Designing a nanobody against a GNAT acetyltransferase

A tyrosine on a target loop is the landmark of this site, where the starting nanobody meets both its side chain and its backbone. The target is an acetyltransferase (GNAT) family protein from Micromonospora olivasterospora. All structures and outcomes here are computational predictions, and none is measured in an experiment.

Target sequence: MPHERRQESALFRGQRKSIPYGGGALAGRGARPAAEDPARAADRLALWRARHADHAGRYGTWAIEVRATGVVVGTVLLKPLPGRDESVPTDDIEVGWHLHPDSWGHGYATEAARAVVARELAAGAREVWAVESPGNAPSMAVARRLGMAHVGRRTDWYGGEELEAFVLRAGG

Starting nanobody: EVQLQASGGGLVQAGGSLRLSCAASRSILGWFSLGWYRQAPGKQRELVASIIGGDILNYPDSVKGRFAISRDNAENTVYLQMNSLKPEDTAVYYCNTRLSPNIDFWGQGTQVTVSS

Structure prediction before any mutation:
């Protein structure tokens, strides 16, 4: 009977999932112009991948699992942000998180996101962004606990959606 | 601004099938997740089907093998094929999308009623 042990914090765990940018996310936006031939679309993706080669193992979507119980409580991700023109990803890096509502109030999202952000900054990134729906107070609270600066509403990403933006800068 | 329009609900006999549609006002390709939820009277809203990262499909045991989520990127539409329907599947069904984990949109519900 474990009665003196506190529940351990959630850890970043689970299967890494490759980000599905093999042309699909950029090419399948529904309103994109008449298709270039597949070889040219592959060439543009290859150029983007070459520019981001050092990120290959660091982008992904992972389950947040509580070590003590093995229960999956949510998801954390790290990936490039799509721009206003979503045909090419930006060089801005996004961290995102989502918890099942029953798992709120234990710091799981903050812990998982902190680990992912720390790894990305240690790998040389200059900054990491979080973007949220206006009015998403719980998510914004996590961003603040991560030490991110709130820079206001921006329309730089996700096809120009108006989003609350937070940034954490290396060394800052 | 993302708008989601759910349709295709109705009355069906047990053992029958329905296909729900959720039309998005813009491209759904590359979004973090697309999903269907349902809420029966007096119960909490529950996940019925989702697509995460474009290719990970999730279903609770109560519908696995009977329901299939799919999408048509050219039409910006998410589907829920519901087969072998049971009275317990009676609920209002909602579609949801997440551009990223912290950014979501919900559609209006569509009623599904399964008679015995």
């Amino acid at each position: 009977m474990p009665h003196e042990r506190r529940q351990e914090s959630a850890l970043f765990r689970g299967q890494r999932k490759s980000i599905p940018y093999g042309g699909g996310a950029l090419a399948g936006r529904g309103a994109r112009p008449a298709a270039e031939d597949p070889a040219r679309a592959a060439d543009r993706l290859a150029l983007w991948r070459a520019r981001h080669a050092d990120h290959a193992g660091r982008y992904g979507t992972w389950a947040i699992e509580v070590r003590a119980t093995g229960v999956v409580v949510g998801t954390v991700l790290l990936k490039p942000l799509p721009g206003r023109d979503e045909s090419v990803p930006t060089d801005d890096i996004e961290v995102g998180w989502h918890l099942h509502p029953d798992s709120w109030g234990h710091g799981y999202a903050t812990e998982a996101a902190r680990a992912v952000v720390a790894r990305e900054l240690a790998a040389g990134a200059r900054e990491v962004w979080a973007v949220e729906s206006p009015g998403n107070a719980p998510s914004m609270a996590v961003a603040r606990r991560l030490g991110m600066a709130h820079v206001g509403r921006r329309t730089d990403w996700y096809g120009g959606e108006e989003l609350e933006a937070f940034v954490l800068r290396a060394g800052g | 601004e993302v708008q989601l329009q759910a349709s295709g609900g109705g009355l069906v006999q047990a053992g029958g099938s329905l296909r729900l549609s959720c039309a998005a006002s813009r491209s759904i390709l590359g979004w973090f997740s697309l999903g269907w939820y349902r809420q029966a009277p007096g119960k909490q809203r529950e996940l019925v089907a989702s697509i995460i990262g474009g290719d990970i499909l999730n279903y609770p045991d109560s519908v696995k093998g009977r329901f299939a989520i799919s999408r048509d990127n050219a039409e910006n539409t998410v589907y829920l094929q519901m087969n072998s329907l049971k009275p317990e599947d009676t609920a209002v069904y909602y579609c949801n999308t997440r551009l990223s984990p912290n950014i979501d949109f919900w559609g209006q519900g569509t009623q599904v009623t399964v008679s015995s």

Residues are numbered sequentially along each chain, not by an antibody scheme. Each mutant is compared with the parent sequence, meaning the best design so far.

Q: Binder Leu29, in CDR1, rests against target Ala25 and Gly28, while Ser100, in CDR3, hydrogen-bonds to target Glu94 and touches Tyr158. What happens with Leu29 to Thr plus Ser100 to Asp?

A: The mutant ranks far lower, and the model cannot place it reliably. Asp100 may be repelled by target Glu94, and threonine offers less nonpolar surface, but the two effects cannot be separated.

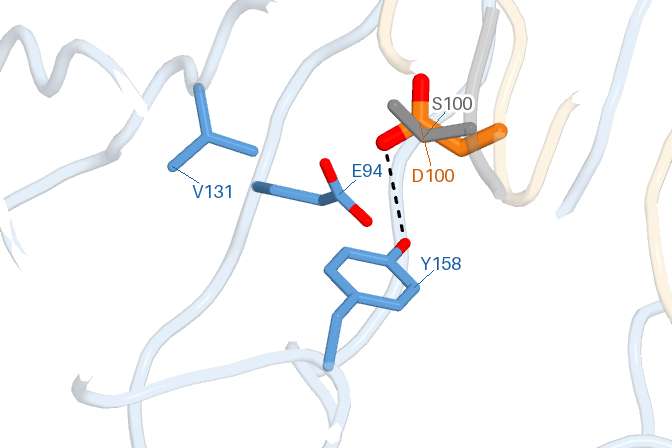
Binder Ser100 to Asp, with the old side chain gray, the new one orange, and target Glu94, Val131 and Tyr158 blue. Here and below, any dashes link polar atoms that lie close in one sampled model; the text counts only contacts that most of the models share.

Q: In CDR2, binder Ile56 leans on target Lys17. How does Ile56 to Tyr fare?

A: It ranks about level and is not kept. The tyrosine finds no lasting partner, and the binder shifts, losing CDR1 contacts with target Ala25, Gly28 and Arg29. These contacts seem to count for little.

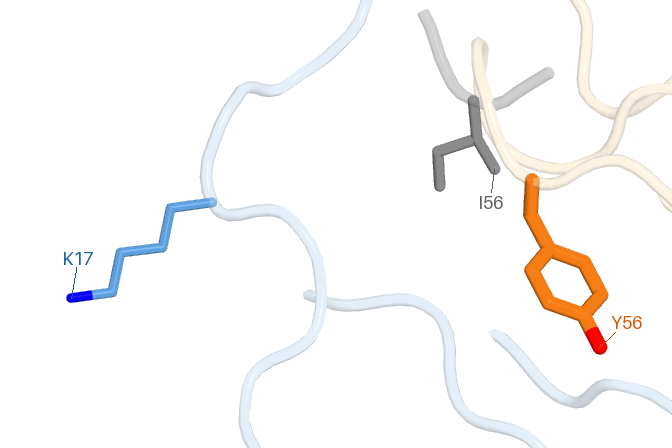
Binder Ile56 to Tyr, with target Lys17.

Q: Next door, binder Asp55 forms a salt bridge with target Lys17. What does Asp55 to Glu do?

A: The calculation is indifferent, so Asp55 stays. The longer acid loses the bridge and only grazes target Ser18. The same CDR1 contacts go, while binder Pro101 gains one with target His98. The bridge appears dispensable.

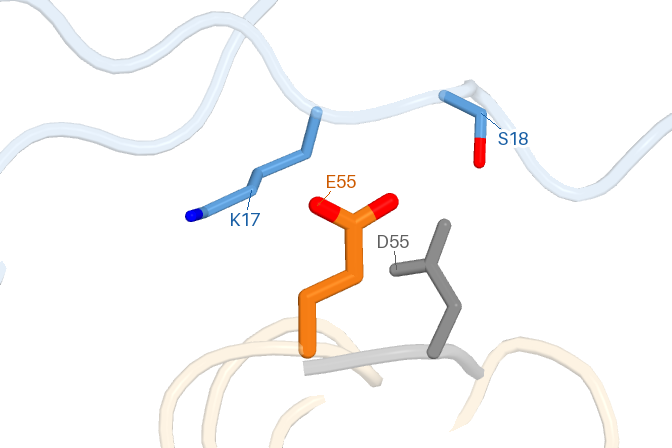
Binder Asp55 to Glu, with target Lys17 and Ser18.

Q: In CDR3, binder Asn102 lies against target Trp97 and Glu132, hydrogen-bonding to Ser139 and the Trp97 backbone. Binder Asp104 just brushes target Ser133. What follows from Asn102 to Met with Asp104 to Glu?

A: The pair is predicted to stabilize the complex, and this mutant becomes the parent sequence. Met102 gives up the side-chain hydrogen bonds but nestles among target Gly96, Trp97, Glu132 and Ser139, keeping its backbone bonds to Ser133 and Asn136. The backbone of binder Glu104 also bonds to target Ser133, and the shifted pose sheds those same CDR1 contacts. Flexible, nonpolar methionine may fill this pocket better, though neither change is tested alone.

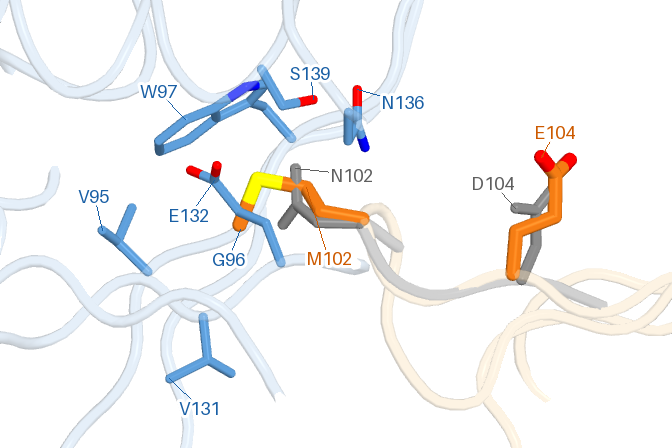
Binder Asn102 to Met and Asp104 to Glu, with target Gly96, Trp97, Glu132, Asn136 and Ser139.

Q: Binder Arg26, in CDR1, pairs with target Glu161 and hydrogen-bonds to the Tyr158 backbone. What about Arg26 to Lys?

A: By the model it is about as likely to bind, and arginine is retained. Lysine keeps the salt bridge in a shifted pose, but the Tyr158 bond disappears, as does one from binder Glu1 to target Glu161. A positive charge may be enough here.

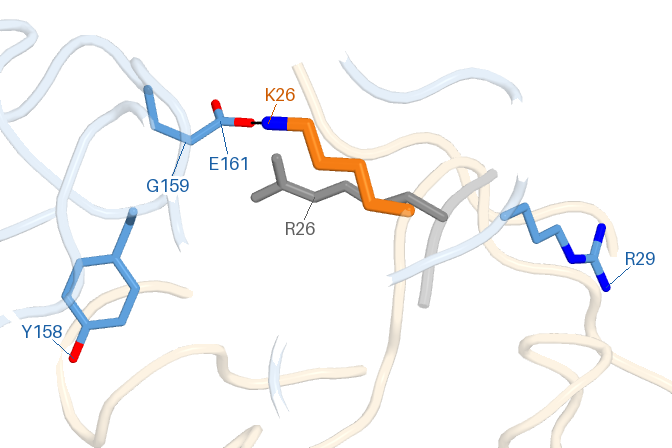
Binder Arg26 to Lys, with target Arg29, Tyr158, Gly159 and Glu161.

Q: Binder Ile103, in CDR3, sits among target Val131, Glu132, Tyr158 and Leu163. How is Ile103 to Trp received?

A: The calculation strongly disfavors it and yields no trustworthy arrangement of the complex. The rigid indole is probably too bulky for this largely nonpolar recess.

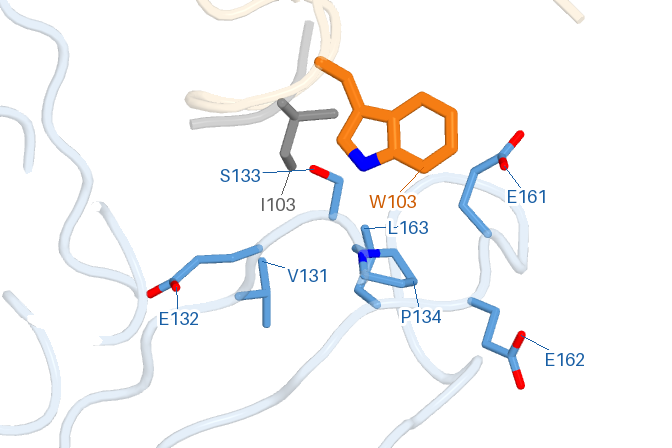
Binder Ile103 to Trp, with target Val131, Glu132, Ser133 and Leu163.

Q: Binder Leu99, also in CDR3, touches target Tyr158. What comes of Leu99 to Arg?

A: The ranking hardly moves, and leucine stays. Arg99 keeps that contact and adds a salt bridge to target Glu86. As the pose shifts, however, binder Arg26 loses its bond to target Tyr158 and binder Phe32 leaves target Leu77, so gains and losses may cancel.

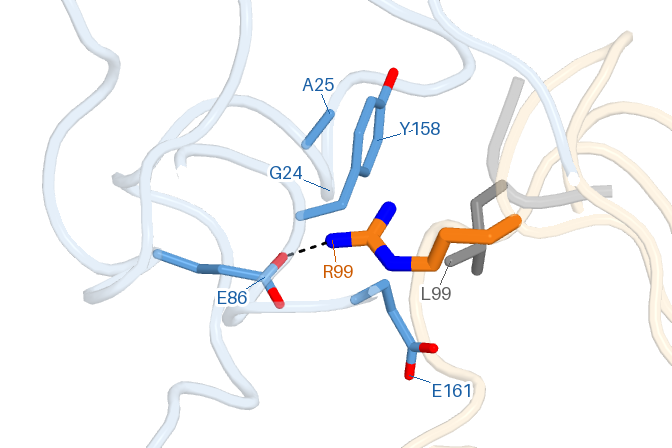
Binder Leu99 to Arg, with target Glu86, Tyr158 and Glu161.

Q: Binder Gly53, in CDR2, scarcely reaches target Gln15. What is the effect of Gly53 to Leu?

A: This mutant ranks higher, and the change is carried forward. Leu53 settles against target Lys17 and Thr61. The added packing plausibly outweighs the costs of the accompanying shift, which parts binder Phe32 from target Leu77 and brings binder Glu1 near the like-charged target Glu161.

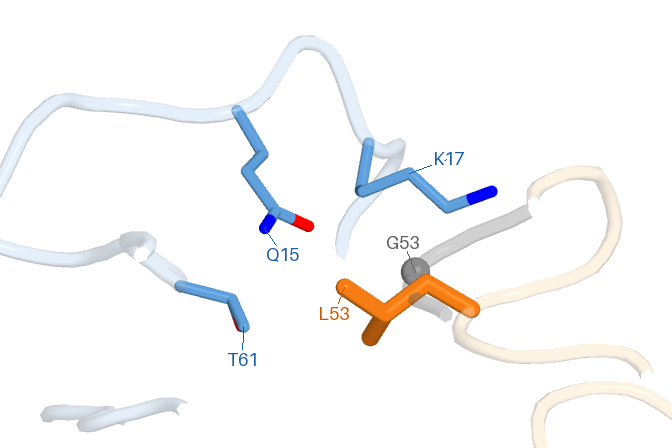
Binder Gly53 to Leu, with target Gln15, Lys17 and Thr61.

Q: Binder Met102 occupies the pocket lined by target Gly96, Trp97, Glu132 and Ser139. How does Met102 to Ile compare?

A: It is far less likely to bind, by the model, which finds no convincing pose. Unlike asparagine and methionine, isoleucine branches directly beside the backbone, which may crowd the pocket or disturb the backbone hydrogen bonds. Being nonpolar is apparently not sufficient.

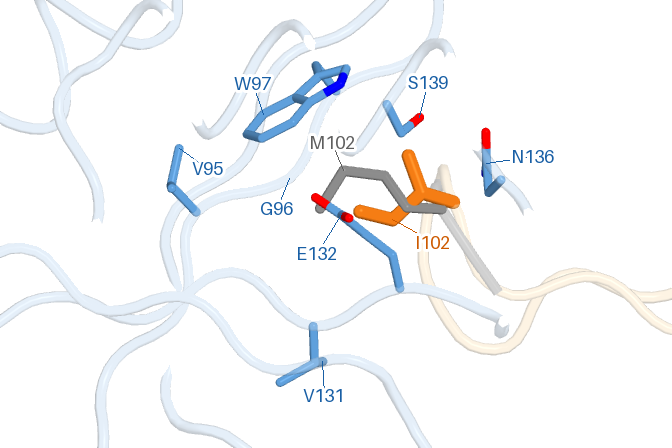
Binder Met102 to Ile, with target Gly96, Trp97, Glu132, Asn136 and Ser139.

Q: Binder Gly30, in CDR1, makes glancing contact with target Pro20. What happens with Gly30 to Tyr?

A: The calculation favors it, and Tyr30 joins the parent sequence. The binder repositions, with the tyrosine against target Ser87. The ring likely supplies packing surface that glycine lacks, and replacing glycine may also steady the loop.

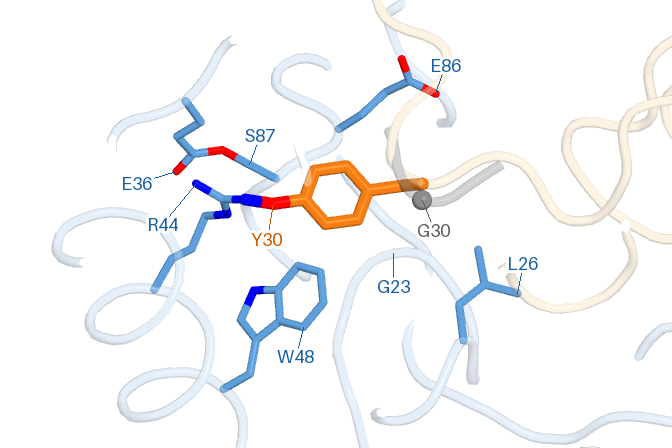
Binder Gly30 to Tyr, with the old binder laid onto the new pose, and target Leu26, Arg44, Trp48, Glu86 and Ser87.

Q: In CDR3, binder Arg98 lies along target His98 and hydrogen-bonds to it, while binder Ile103 still meets target Val131, Glu132, Tyr158 and Leu163. What of Arg98 to Ser together with Ile103 to Trp?

A: The mutant falls far down the ranking, with no dependable pose. Trp103 alone does the same in an earlier parent sequence and could explain this result, so the effect of losing Arg98 remains unknown.

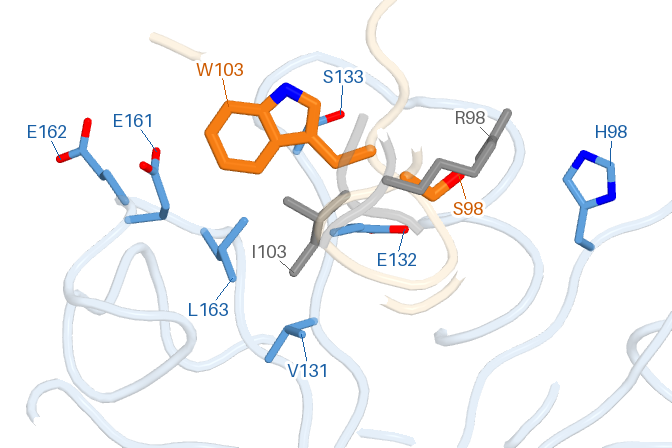
Binder Arg98 to Ser and Ile103 to Trp, with target His98, Val131, Glu132 and Leu163.

Q: Binder Phe32, in CDR1, now rests on target Thr75. What does Phe32 to Val do?

A: It is predicted to destabilize the complex greatly. Valine holds no consistent contact, and the binder moves. The shorter side chain probably cannot reach the target strand that the ring touches.

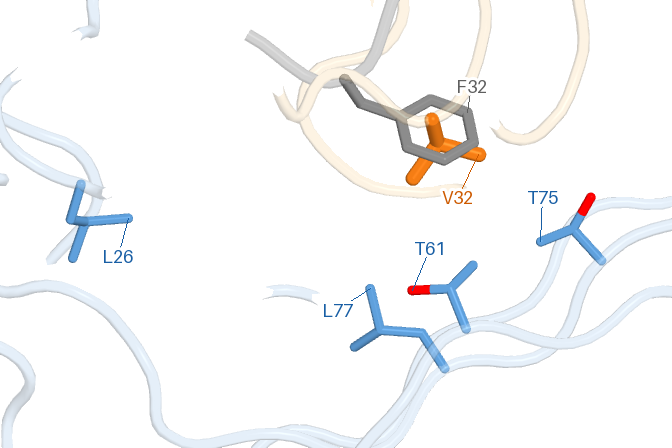
Binder Phe32 to Val, with target Leu26, Thr61, Thr75 and Leu77.

Q: Binder Ser27, in CDR1, only skims target Glu86. How does Ser27 to Thr turn out?

A: It is neither favored nor disfavored, so serine remains. The pose shifts and threonine has no regular partner, suggesting a peripheral position.

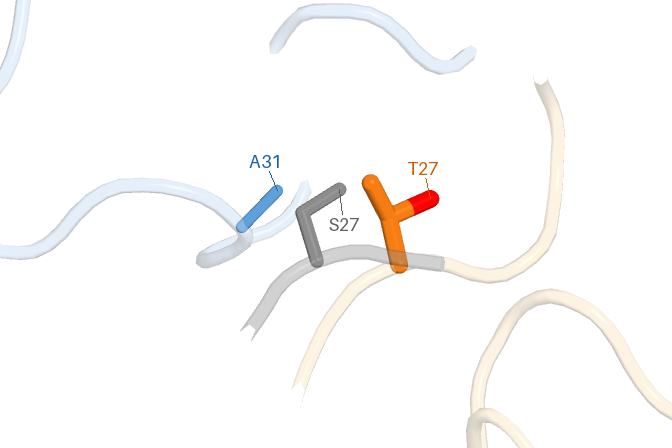
Binder Ser27 to Thr, with target Ala31.

Q: Binder Gly54, in CDR2, has no persistent target contact, and binder Ser100 now touches just target Tyr158. What results from Gly54 to Ile plus Ser100 to Ala?

A: The pair ranks much lower. Ile54 finds no partner, Ala100 still meets target Tyr158, and binder Pro101 trades target His98 for Gly96 as the pose shifts. These contacts do not explain so large a drop. Either change might alter the shape of its loop.

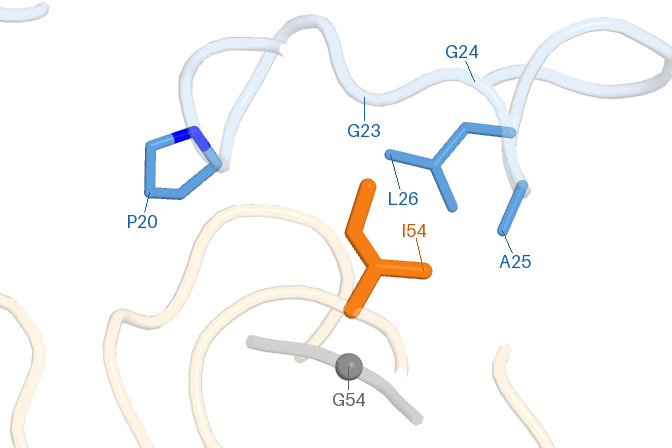
Binder Gly54 to Ile, with target Pro20, Gly23, Gly24, Ala25 and Leu26.

Q: Binder Trp31, in CDR1, hydrogen-bonds to target Glu86, and binder Pro101, in CDR3, fits against target Leu77, Trp97 and His98. What about Trp31 to Leu with Pro101 to Tyr?

A: By the model, binding becomes much less likely. Tyr101 keeps proline's partners and adds target Thr75 and Val76, and the shifted pose gains hydrogen bonds elsewhere. Yet Leu31 loses touch with the target, while binder Leu53 and Arg98 lose their packing against target Thr61 and His98, respectively. The missing indole hydrogen bond or the loss of proline's rigidity may outweigh the new contacts.

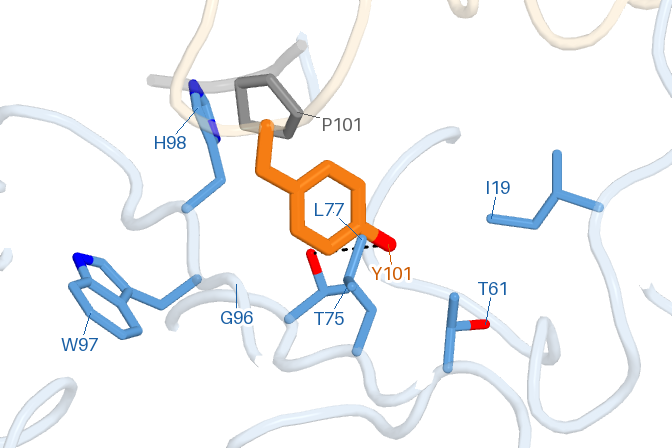
Binder Pro101 to Tyr, with target Thr75, Leu77, Trp97 and His98.

The best design overall combines Gly30 to Tyr, Gly53 to Leu, Asn102 to Met and Asp104 to Glu. It ranks far higher than the start, and its interface is predicted with confidence.

Final nanobody: EVQLQASGGGLVQAGGSLRLSCAASRSILYWFSLGWYRQAPGKQRELVASIILGDILNYPDSVKGRFAISRDNAENTVYLQMNSLKPEDTAVYYCNTRLSPMIEFWGQGTQVTVSS

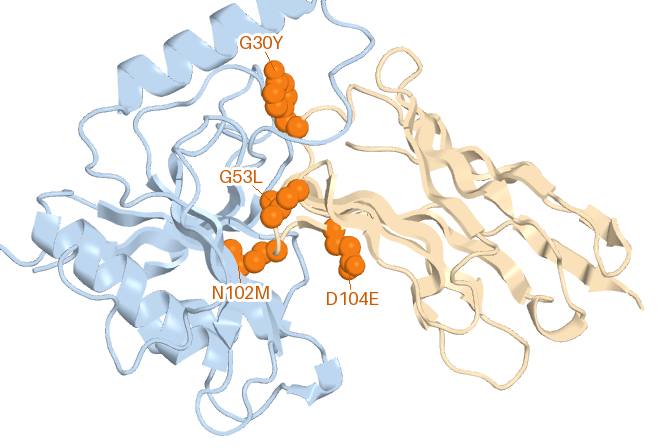
The final complex, with the target pale blue, the binder pale orange, and side chains that differ from the start as orange spheres.

Q: What does this target want from a binder?

A: The predictions favor a closely fitted CDR3. Binder position 102 suits a flexible side chain such as methionine beside target Trp97, with backbone bonds to target Ser133 and Asn136; binder Glu104 accompanies it, though its own share is unknown. Position 103 suits a compact nonpolar residue such as isoleucine. Binder Arg98, Leu99, Ser100 and Pro101 complete this core against target Leu77, Trp97, His98 and Tyr158.

Around it, the predictions favor aromatic rings at binder positions 30 and 32 and leucine at 53, and accept either arginine or lysine at 26, opposite target Glu161. The changes tried at binder positions 27, 55, 56 and 99 make little difference. The model argues against branching next to the backbone at 102, tryptophan's bulk at 103 and a short side chain at 32. Changes at 29, 31, 54, 98, 100 and 101 also call for caution, although each is disfavored only as part of a pair.